The starting design was a 119-residue nanobody modelled against prephenate dehydratase from Burkholderiaceae, with all three CDRs resting on a largely helical surface.

Target sequence: MATIRFGTLGPSGTNHEYVTRRYIEFHGLEAEVKLFGNFDDALAAFDADEIDYLVQCAVHPDTPRVMGSNFRERFVVDTFISPSQTLAILTRKDVSKPETISLVSPATDEYADLSSYSQLIPAVSIPVAFERLMKGECDSALVYRYYFDSQPEKLRVDATIGSPDDAWIVYGRERVGAGEIVASRESVVAKQFAELQRSRR

Starting nanobody: QVQLVESGGGLVQAGGSLRLSCAASGIIFFEYIMGWYRQAPGKERELVAGIIVLDGFAYYADSVKGRFTISRDNAKNTVYLQMNSLKPEDTAVYYCAAKSIWDSSYKYWGQGTQVTVSS

Folding the sequences together gives this model.
Amino acid sequence: MATIRFGTLGPSGTNHEYVTRRYIEFHGLEAEVKLFGNFDDALAAFDADEIDYLVQCAVHPDTPRVMGSNFRERFVVDTFISPSQTLAILTRKDVSKPETISLVSPATDEYADLSSYSQLIPAVSIPVAFERLMKGECDSALVYRYYFDSQPEKLRVDATIGSPDDAWIVYGRERVGAGEIVASRESVVAKQFAELQRSRR
Amino acid sequence: QVQLVESGGGLVQAGGSLRLSCAASGIIFFEYIMGWYRQAPGKERELVAGIIVLDGFAYYADSVKGRFTISRDNAKNTVYLQMNSLKPEDTAVYYCAAKSIWDSSYKYWGQGTQVTVSS
């Protein structure tokens, strides 16, 4: 029995890897995960049959292009809802009045009120923002909440943000339908639709 | 059912080395932070080392930096603590602990393994 090969965006520890591993666990699969530095490399690996499925967050800037660029040969085969990892604003304890914050901008800018900061320092990823925080290159960072747990003597939590529920897309080589809606009538919201209709009579 | 099973403790002379193992079952390993804590007689349990399983980021108490290395093997759901240059003050019961990335407190503890460093 062959191991199923999933591809997604790296680096390790970020939401694409996290959510892809959750999906594998949810389905009880024997699978491996390959991480790519960008979706162009992931698509090349998919087209070369080096991975079986590609997993992507629906709100990623490349998603319109990935979804459309080879739609006759690469299909959306599943979609699902998963929260990403919980976010927080962490500050080094040696800073009493933080003035600078590093974050993935603009993707996370609206997650908190940042008006108290005089400078927003964009980072290409959450791990980079955390690295800057720990090196003293900024006062605060908008990063994974659990980074606090790794260094509770050096950090404080200035805000716990939580995580939005995200939509996730799985791409494969075999179309799963023939043009019909592929969705579950047993979903939580489907049951809520029935309840709502009963209450409006 | 969650289980954390420690092994590798024992008696060693100062300057020696030991490697502790903690095998985890009943958890989704990559969703956890794994840690080693120790408790000497008459003292409070203290952090020794921790590792974020997903990406392998490791952190250490100041008293063990440069001497101890934490690592994990995802295929075996196992965390290791390599303890080098052991000192008599490292003598303690060493506990494995697991904390989900969703929770602010450790939820699961092993039963502990004794490490004794003779002078």

All structures and binding outcomes were computed, and none was checked by experiment. Numbering is sequential along each chain, not by an antibody scheme.

In CDR1, I28 lay against target E25, F30 against target Y18, R21 and R22, and I33 against target Y146 and D149, while E31 formed a salt bridge with target R22. In CDR2, I52 met target Y146, L54 and D55 converged on target G13, and Y59 reached target S150. In CDR3, K99 paired with target D149, and I101 and W102 both touched target Y18. Each mutant was built on and compared with the incumbent, the best design at that point.

I28T+Y59Q replaced the binder's contacts with target E25 and S150, respectively. The predicted outcome was a loss of binding. No reliable pose emerged, so new contacts could not be read. Both replacements are more polar and may have given up useful packing, but their effects were not separated.

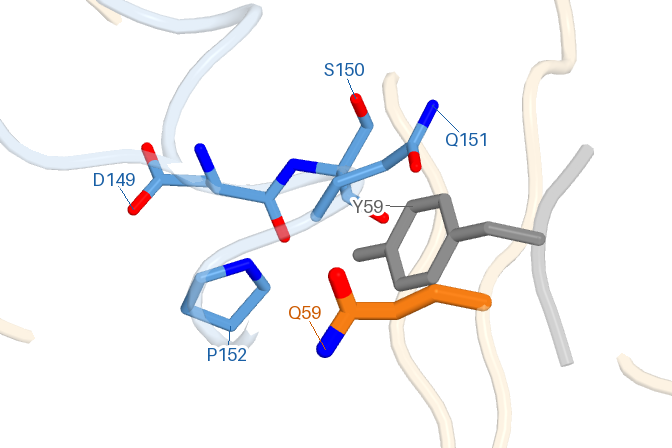
Y59Q near target D149, S150, Q151 and P152, with the old side chain gray, the new one orange and target residues blue. Throughout, dashed lines are the polar contacts of just the one model drawn; a bond that most other predictions lack is treated as absent in the text.

I28L+Y59F changed the same contacts with target E25 and S150 more conservatively. Carrying these edits, the binder was expected to attach less firmly, and its placement was uncertain. Isoleucine's branching or tyrosine's hydroxyl may have mattered, since hydrophobicity alone was not enough.

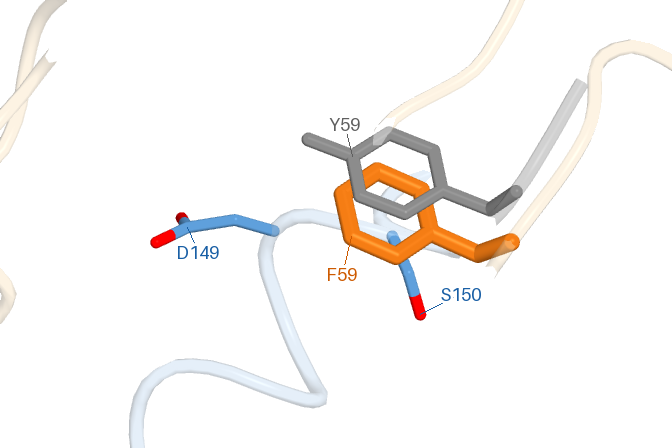
Y59F beside target D149 and S150.

L54I altered the CDR2 leucine lying against target G13, E17 and Y18. Predicted binding strength seemed lower than for the incumbent, and the complex could not be modelled with confidence. Isoleucine branches closer to the backbone, which the loop as it then stood may have accommodated poorly.

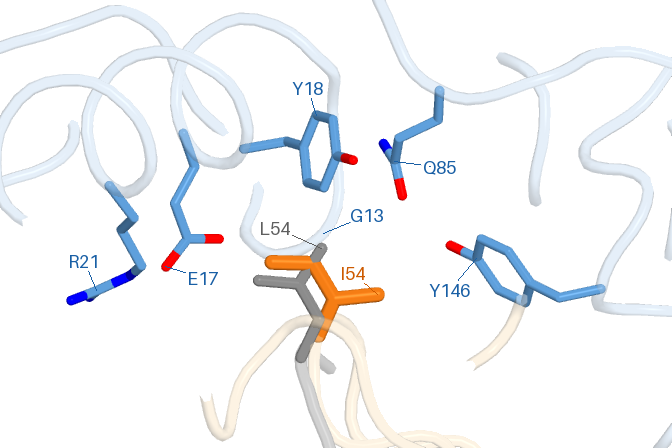
L54I among target G13, E17, Y18 and R21.

S104R lengthened a CDR3 serine that only grazed target R145 and D149. In the model, this mutant was probably indistinguishable from the incumbent and was not kept. The arginine brushed target T160 instead, and binder K99 lost its packing against target D149. The new positive charge apparently found no useful partner.

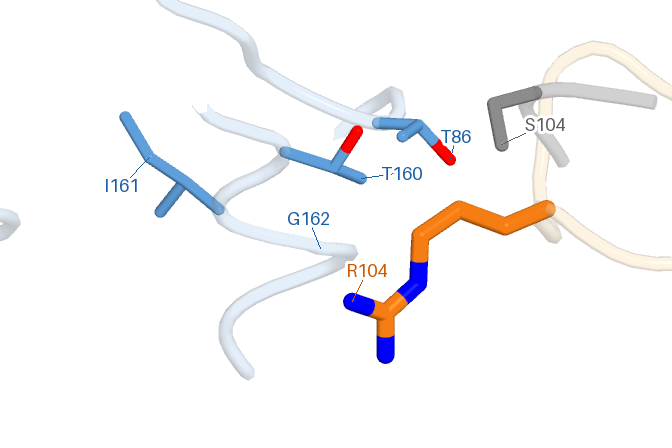
S104R near target T86, T160, I161 and G162, with the old binder overlaid on the new pose.

F30L+K99R changed the ring lying against target Y18, R21 and R22 and the lysine paired with target D149. The computed consequence for complex formation was a loss, without a trustworthy pose. Leucine lacks a flat face for tyrosine and arginine side chains, although the bulkier arginine at binder position 99 could equally have been responsible.

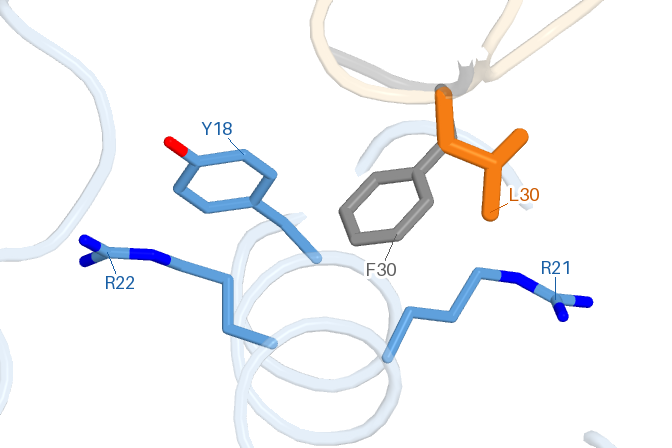
F30L beside target Y18, R21 and R22, with the mutant overlaid on the earlier pose.

S104T added a methyl group to the serine at the fringe of target R145 and D149. The binder was predicted to outperform the incumbent, and replaced it. T104 itself only skimmed target R145, but binder E31 gained a hydrogen bond to target Y18 and W102 reached target S163, while K99 lost its packing against target D149. The benefit was probably indirect, perhaps through a shift in CDR3.

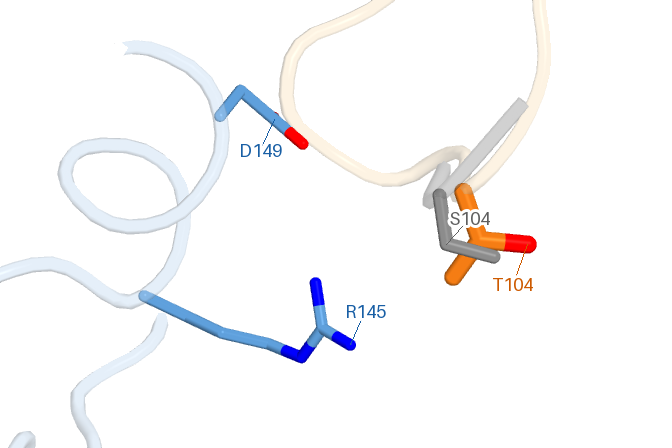
S104T beside target R145 and D149.

I28S+I33L edited the CDR1 isoleucines touching target E25 and target Y146 and D149, respectively. The predicted outcome was no real change in binding, and the incumbent stayed. S28 hydrogen-bonded to target E25, whereas L33 kept target D149 but lost Y146. Binder K99 also approached the like-charged target R145, and W102 left target S163. The polar gain may have offset these costs.

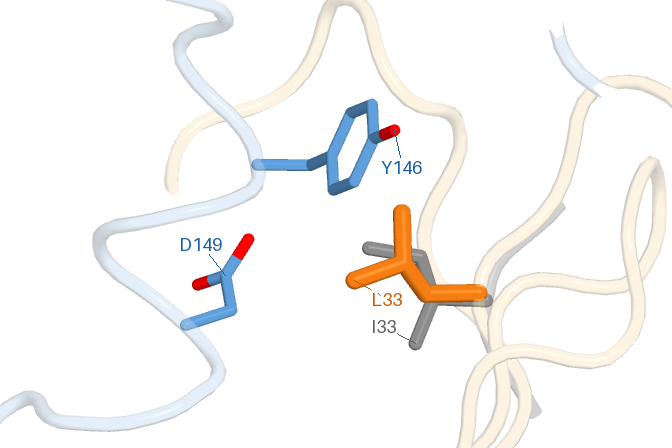
I33L beside target Y146 and D149.

L54I, now on the T104 background, again changed the leucine against target G13, E17 and Y18. With this edit, the binder was expected to attach far less firmly. No dependable pose was found, and threonine in CDR3 had evidently not made isoleucine acceptable here.

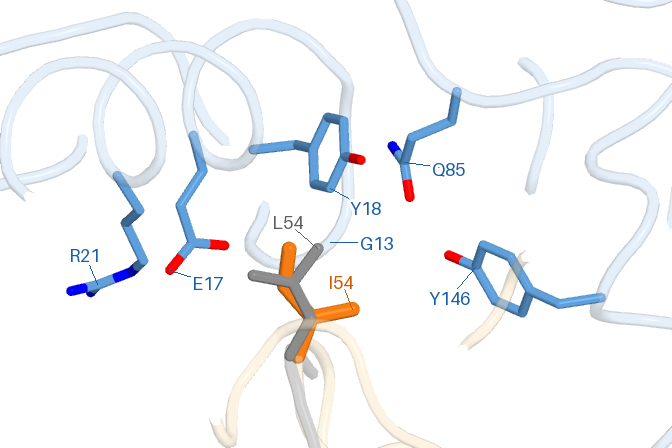
L54I with target G13, E17, Y18, Q85 and Y146.

L54S+D55F replaced that leucine and the neighbouring aspartate, which touched target S12 and G13. Modelled binding strength seemed lower than for the incumbent, with the pose unresolved. Serine may have left the leucine's site underfilled, or phenylalanine may have crowded the target loop.

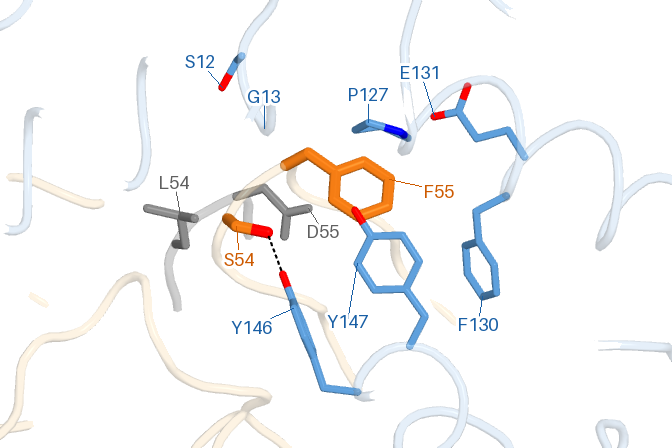
L54S+D55F near target S12, G13, F130, Y146 and Y147.

L54Q+Y59S put polar side chains in place of the leucine at target G13, E17 and Y18 and the tyrosine now touching target D149 and S150. The prediction flagged this mutant as probably far looser than the incumbent, and gave no credible placement. Lost nonpolar surface at either site was a plausible cause.

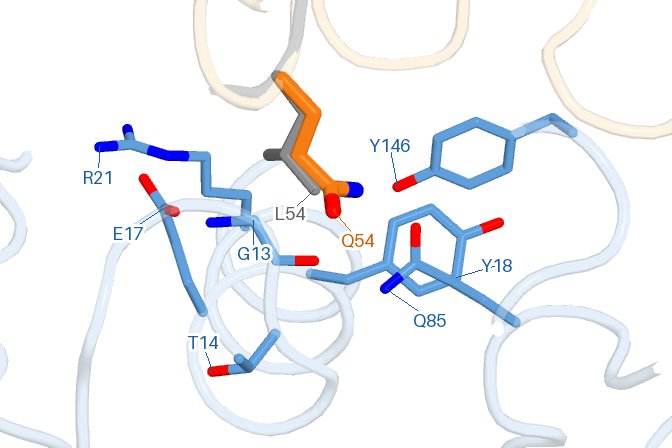
L54Q among target G13, E17 and Y18, with the mutant overlaid on the earlier pose.

F30L+F57L removed two binder rings, one against target Y18, R21 and R22 and the other against target S150. The computed consequence was a large loss of binding, and the pose was unreliable. Both mutants containing F30L had thus fared worse, suggesting a need for the ring, though neither isolated it.

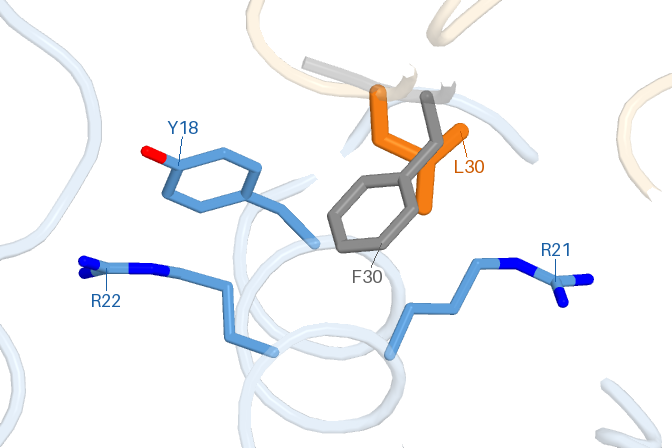
F30L beside target Y18, R21 and R22.

W102I+T104D changed the tryptophan that hydrogen-bonded to target Y18 and touched Y18 and S163, together with the threonine skimming target R145. This binder was predicted to outperform the incumbent, and both edits were carried forward. D104 formed a salt bridge with target R145, while I102 contacted target Y18 and P83 and made a backbone hydrogen bond to target T86. These gains plausibly outweighed the loss of the W102 and E31 hydrogen bonds to target Y18 and the approach of binder K99 to target R145. Neither edit could be credited alone.

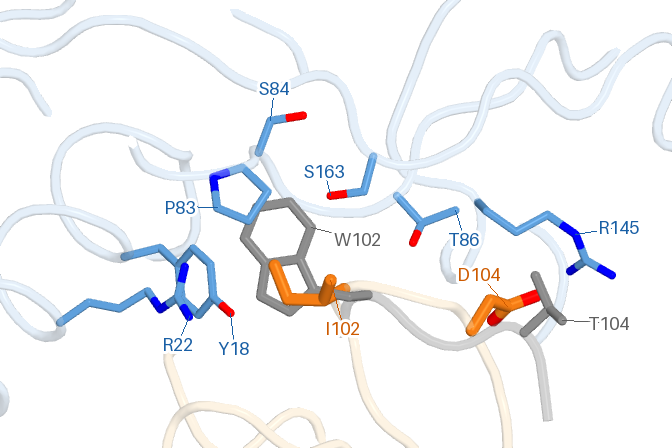
W102I+T104D near target Y18, P83, T86, R145 and S163, with the old binder overlaid on the new pose.

L54I+D55G altered the leucine against target G13, E17 and Y18 and the aspartate against target S12 and G13. The predicted outcome was a gain in binding, making this mutant the incumbent. I54 kept the leucine's partners, while G55 barely reached the target loop. Binder F57 gained target Y147, and K99 packed against target D149 again, clear of R145; I101 lost target Q85 and I102 lost target Y18. Glycine may have given the loop freedom to seat an isoleucine that had twice been unfavourable alone, although the intervening CDR3 edits could also have helped.

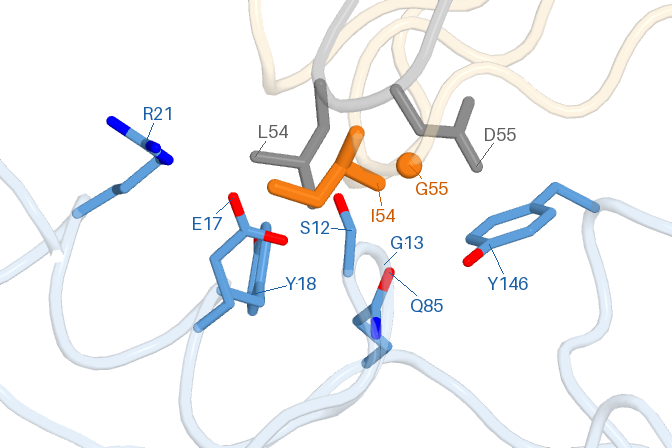
L54I+D55G among target S12, G13, E17 and Y18.

F30Y+Y59M added a hydroxyl to the ring against target Y18, R21 and R22 and removed the ring against target D149 and S150. So edited, the binder was expected to attach far less firmly, and could not be placed reliably. The hydroxyl may have lacked room, or methionine may have substituted poorly for tyrosine's flat surface.

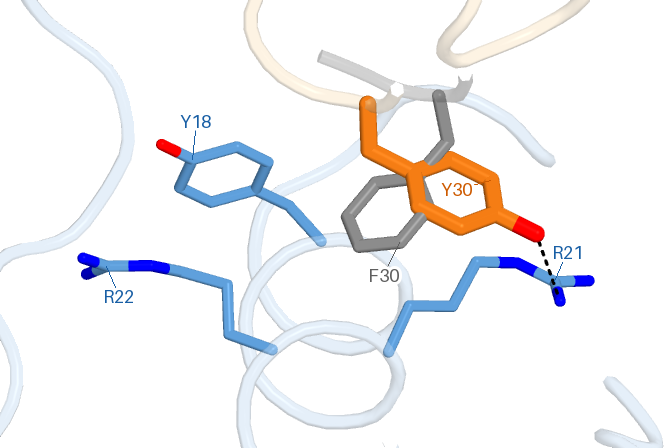
F30Y beside target Y18, R21 and R22.

I28R introduced a positive charge where isoleucine lay against target E25. Predicted binding strength seemed far lower than for the incumbent. The arginine touched target E25 without forming a salt bridge and sat close to target R22, which probably repelled it. Elsewhere, binder D62 neared the like-charged target E153, I33 and K99 lost packing against target D149, and I101 lost target Y146. New contacts from binder F57 to target S150 and from I101 to target Q85 evidently did not compensate.

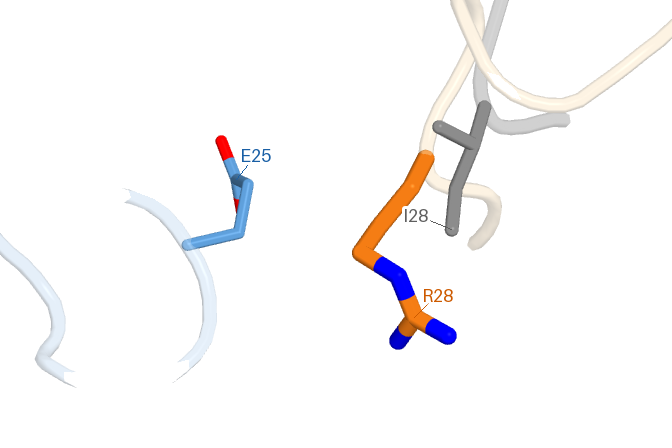
I28R beside target E25.

I54R placed a long, charged side chain where isoleucine met target G13, E17 and Y18. It was flagged as probably far looser than the incumbent in the prediction, which yielded no convincing pose. Despite the nearby target glutamate, the site seemed to need a compact nonpolar group.

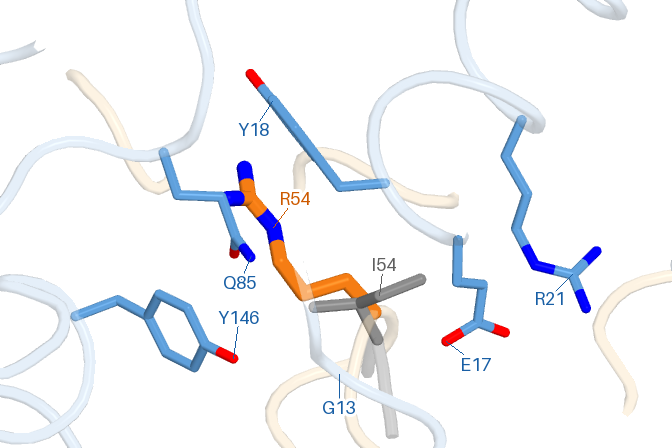
I54R among target G13, E17, Y18 and R21.

I33V+Y59V shortened the binder residues touching target Y146 and D149 and target D149 and S150, respectively. The computed consequence was a large loss of binding, with no settled pose. Both edits probably thinned the packing over the same target helix, and their shares could not be distinguished.

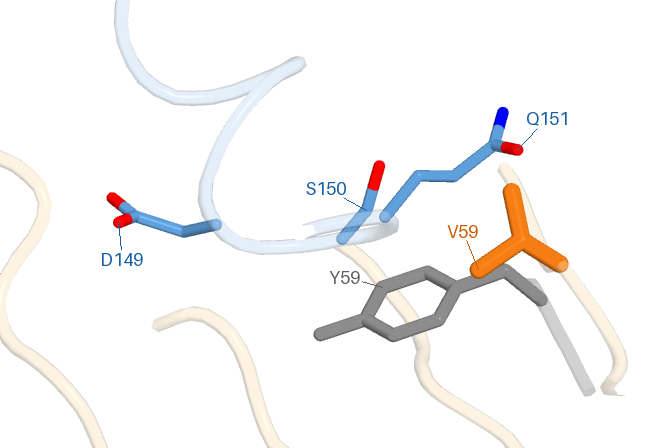
Y59V beside target D149, S150 and Q151.

The best design overall carried L54I+D55G+W102I+S104D relative to the start. It was predicted to bind far better than the starting nanobody, with moderate confidence in the modelled interface.

Final nanobody: QVQLVESGGGLVQAGGSLRLSCAASGIIFFEYIMGWYRQAPGKERELVAGIIVIGGFAYYADSVKGRFTISRDNAKNTVYLQMNSLKPEDTAVYYCAAKSIIDDSYKYWGQGTQVTVSS

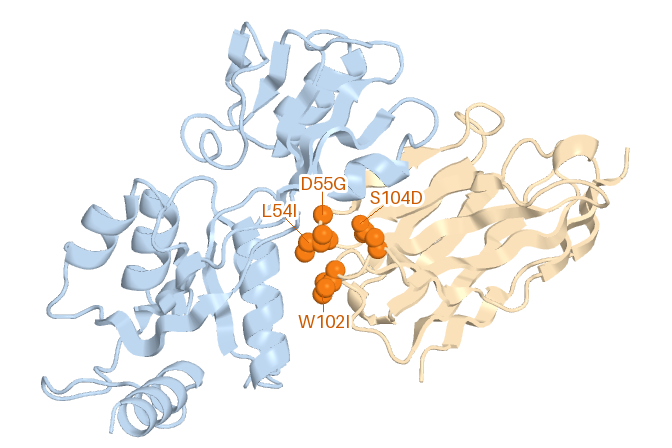
The final complex, with the target pale blue, the binder pale orange and side chains differing from the start as orange spheres.

Taken together, the predictions favoured nonpolar cover over two target patches. Around target G13, E17, Y18, R21 and R22, the binder was best served by phenylalanine at 30 and a branched aliphatic residue at 54, where isoleucine helped only alongside G55 and the edited CDR3. Along target Y146 to S150, it used I33, I52, F57 and Y59, with I101 spanning target Y18 and Y146. The favoured charges were binder K99 opposite target D149 and D104 opposite target R145, the latter introduced together with I102. Binder position 28, beside target E25, took isoleucine, or serine when paired with I33L. The predictions argued against arginine at 28 or 54, polar residues at 54, and replacing F30 or Y59, although those two were only ever changed alongside another edit.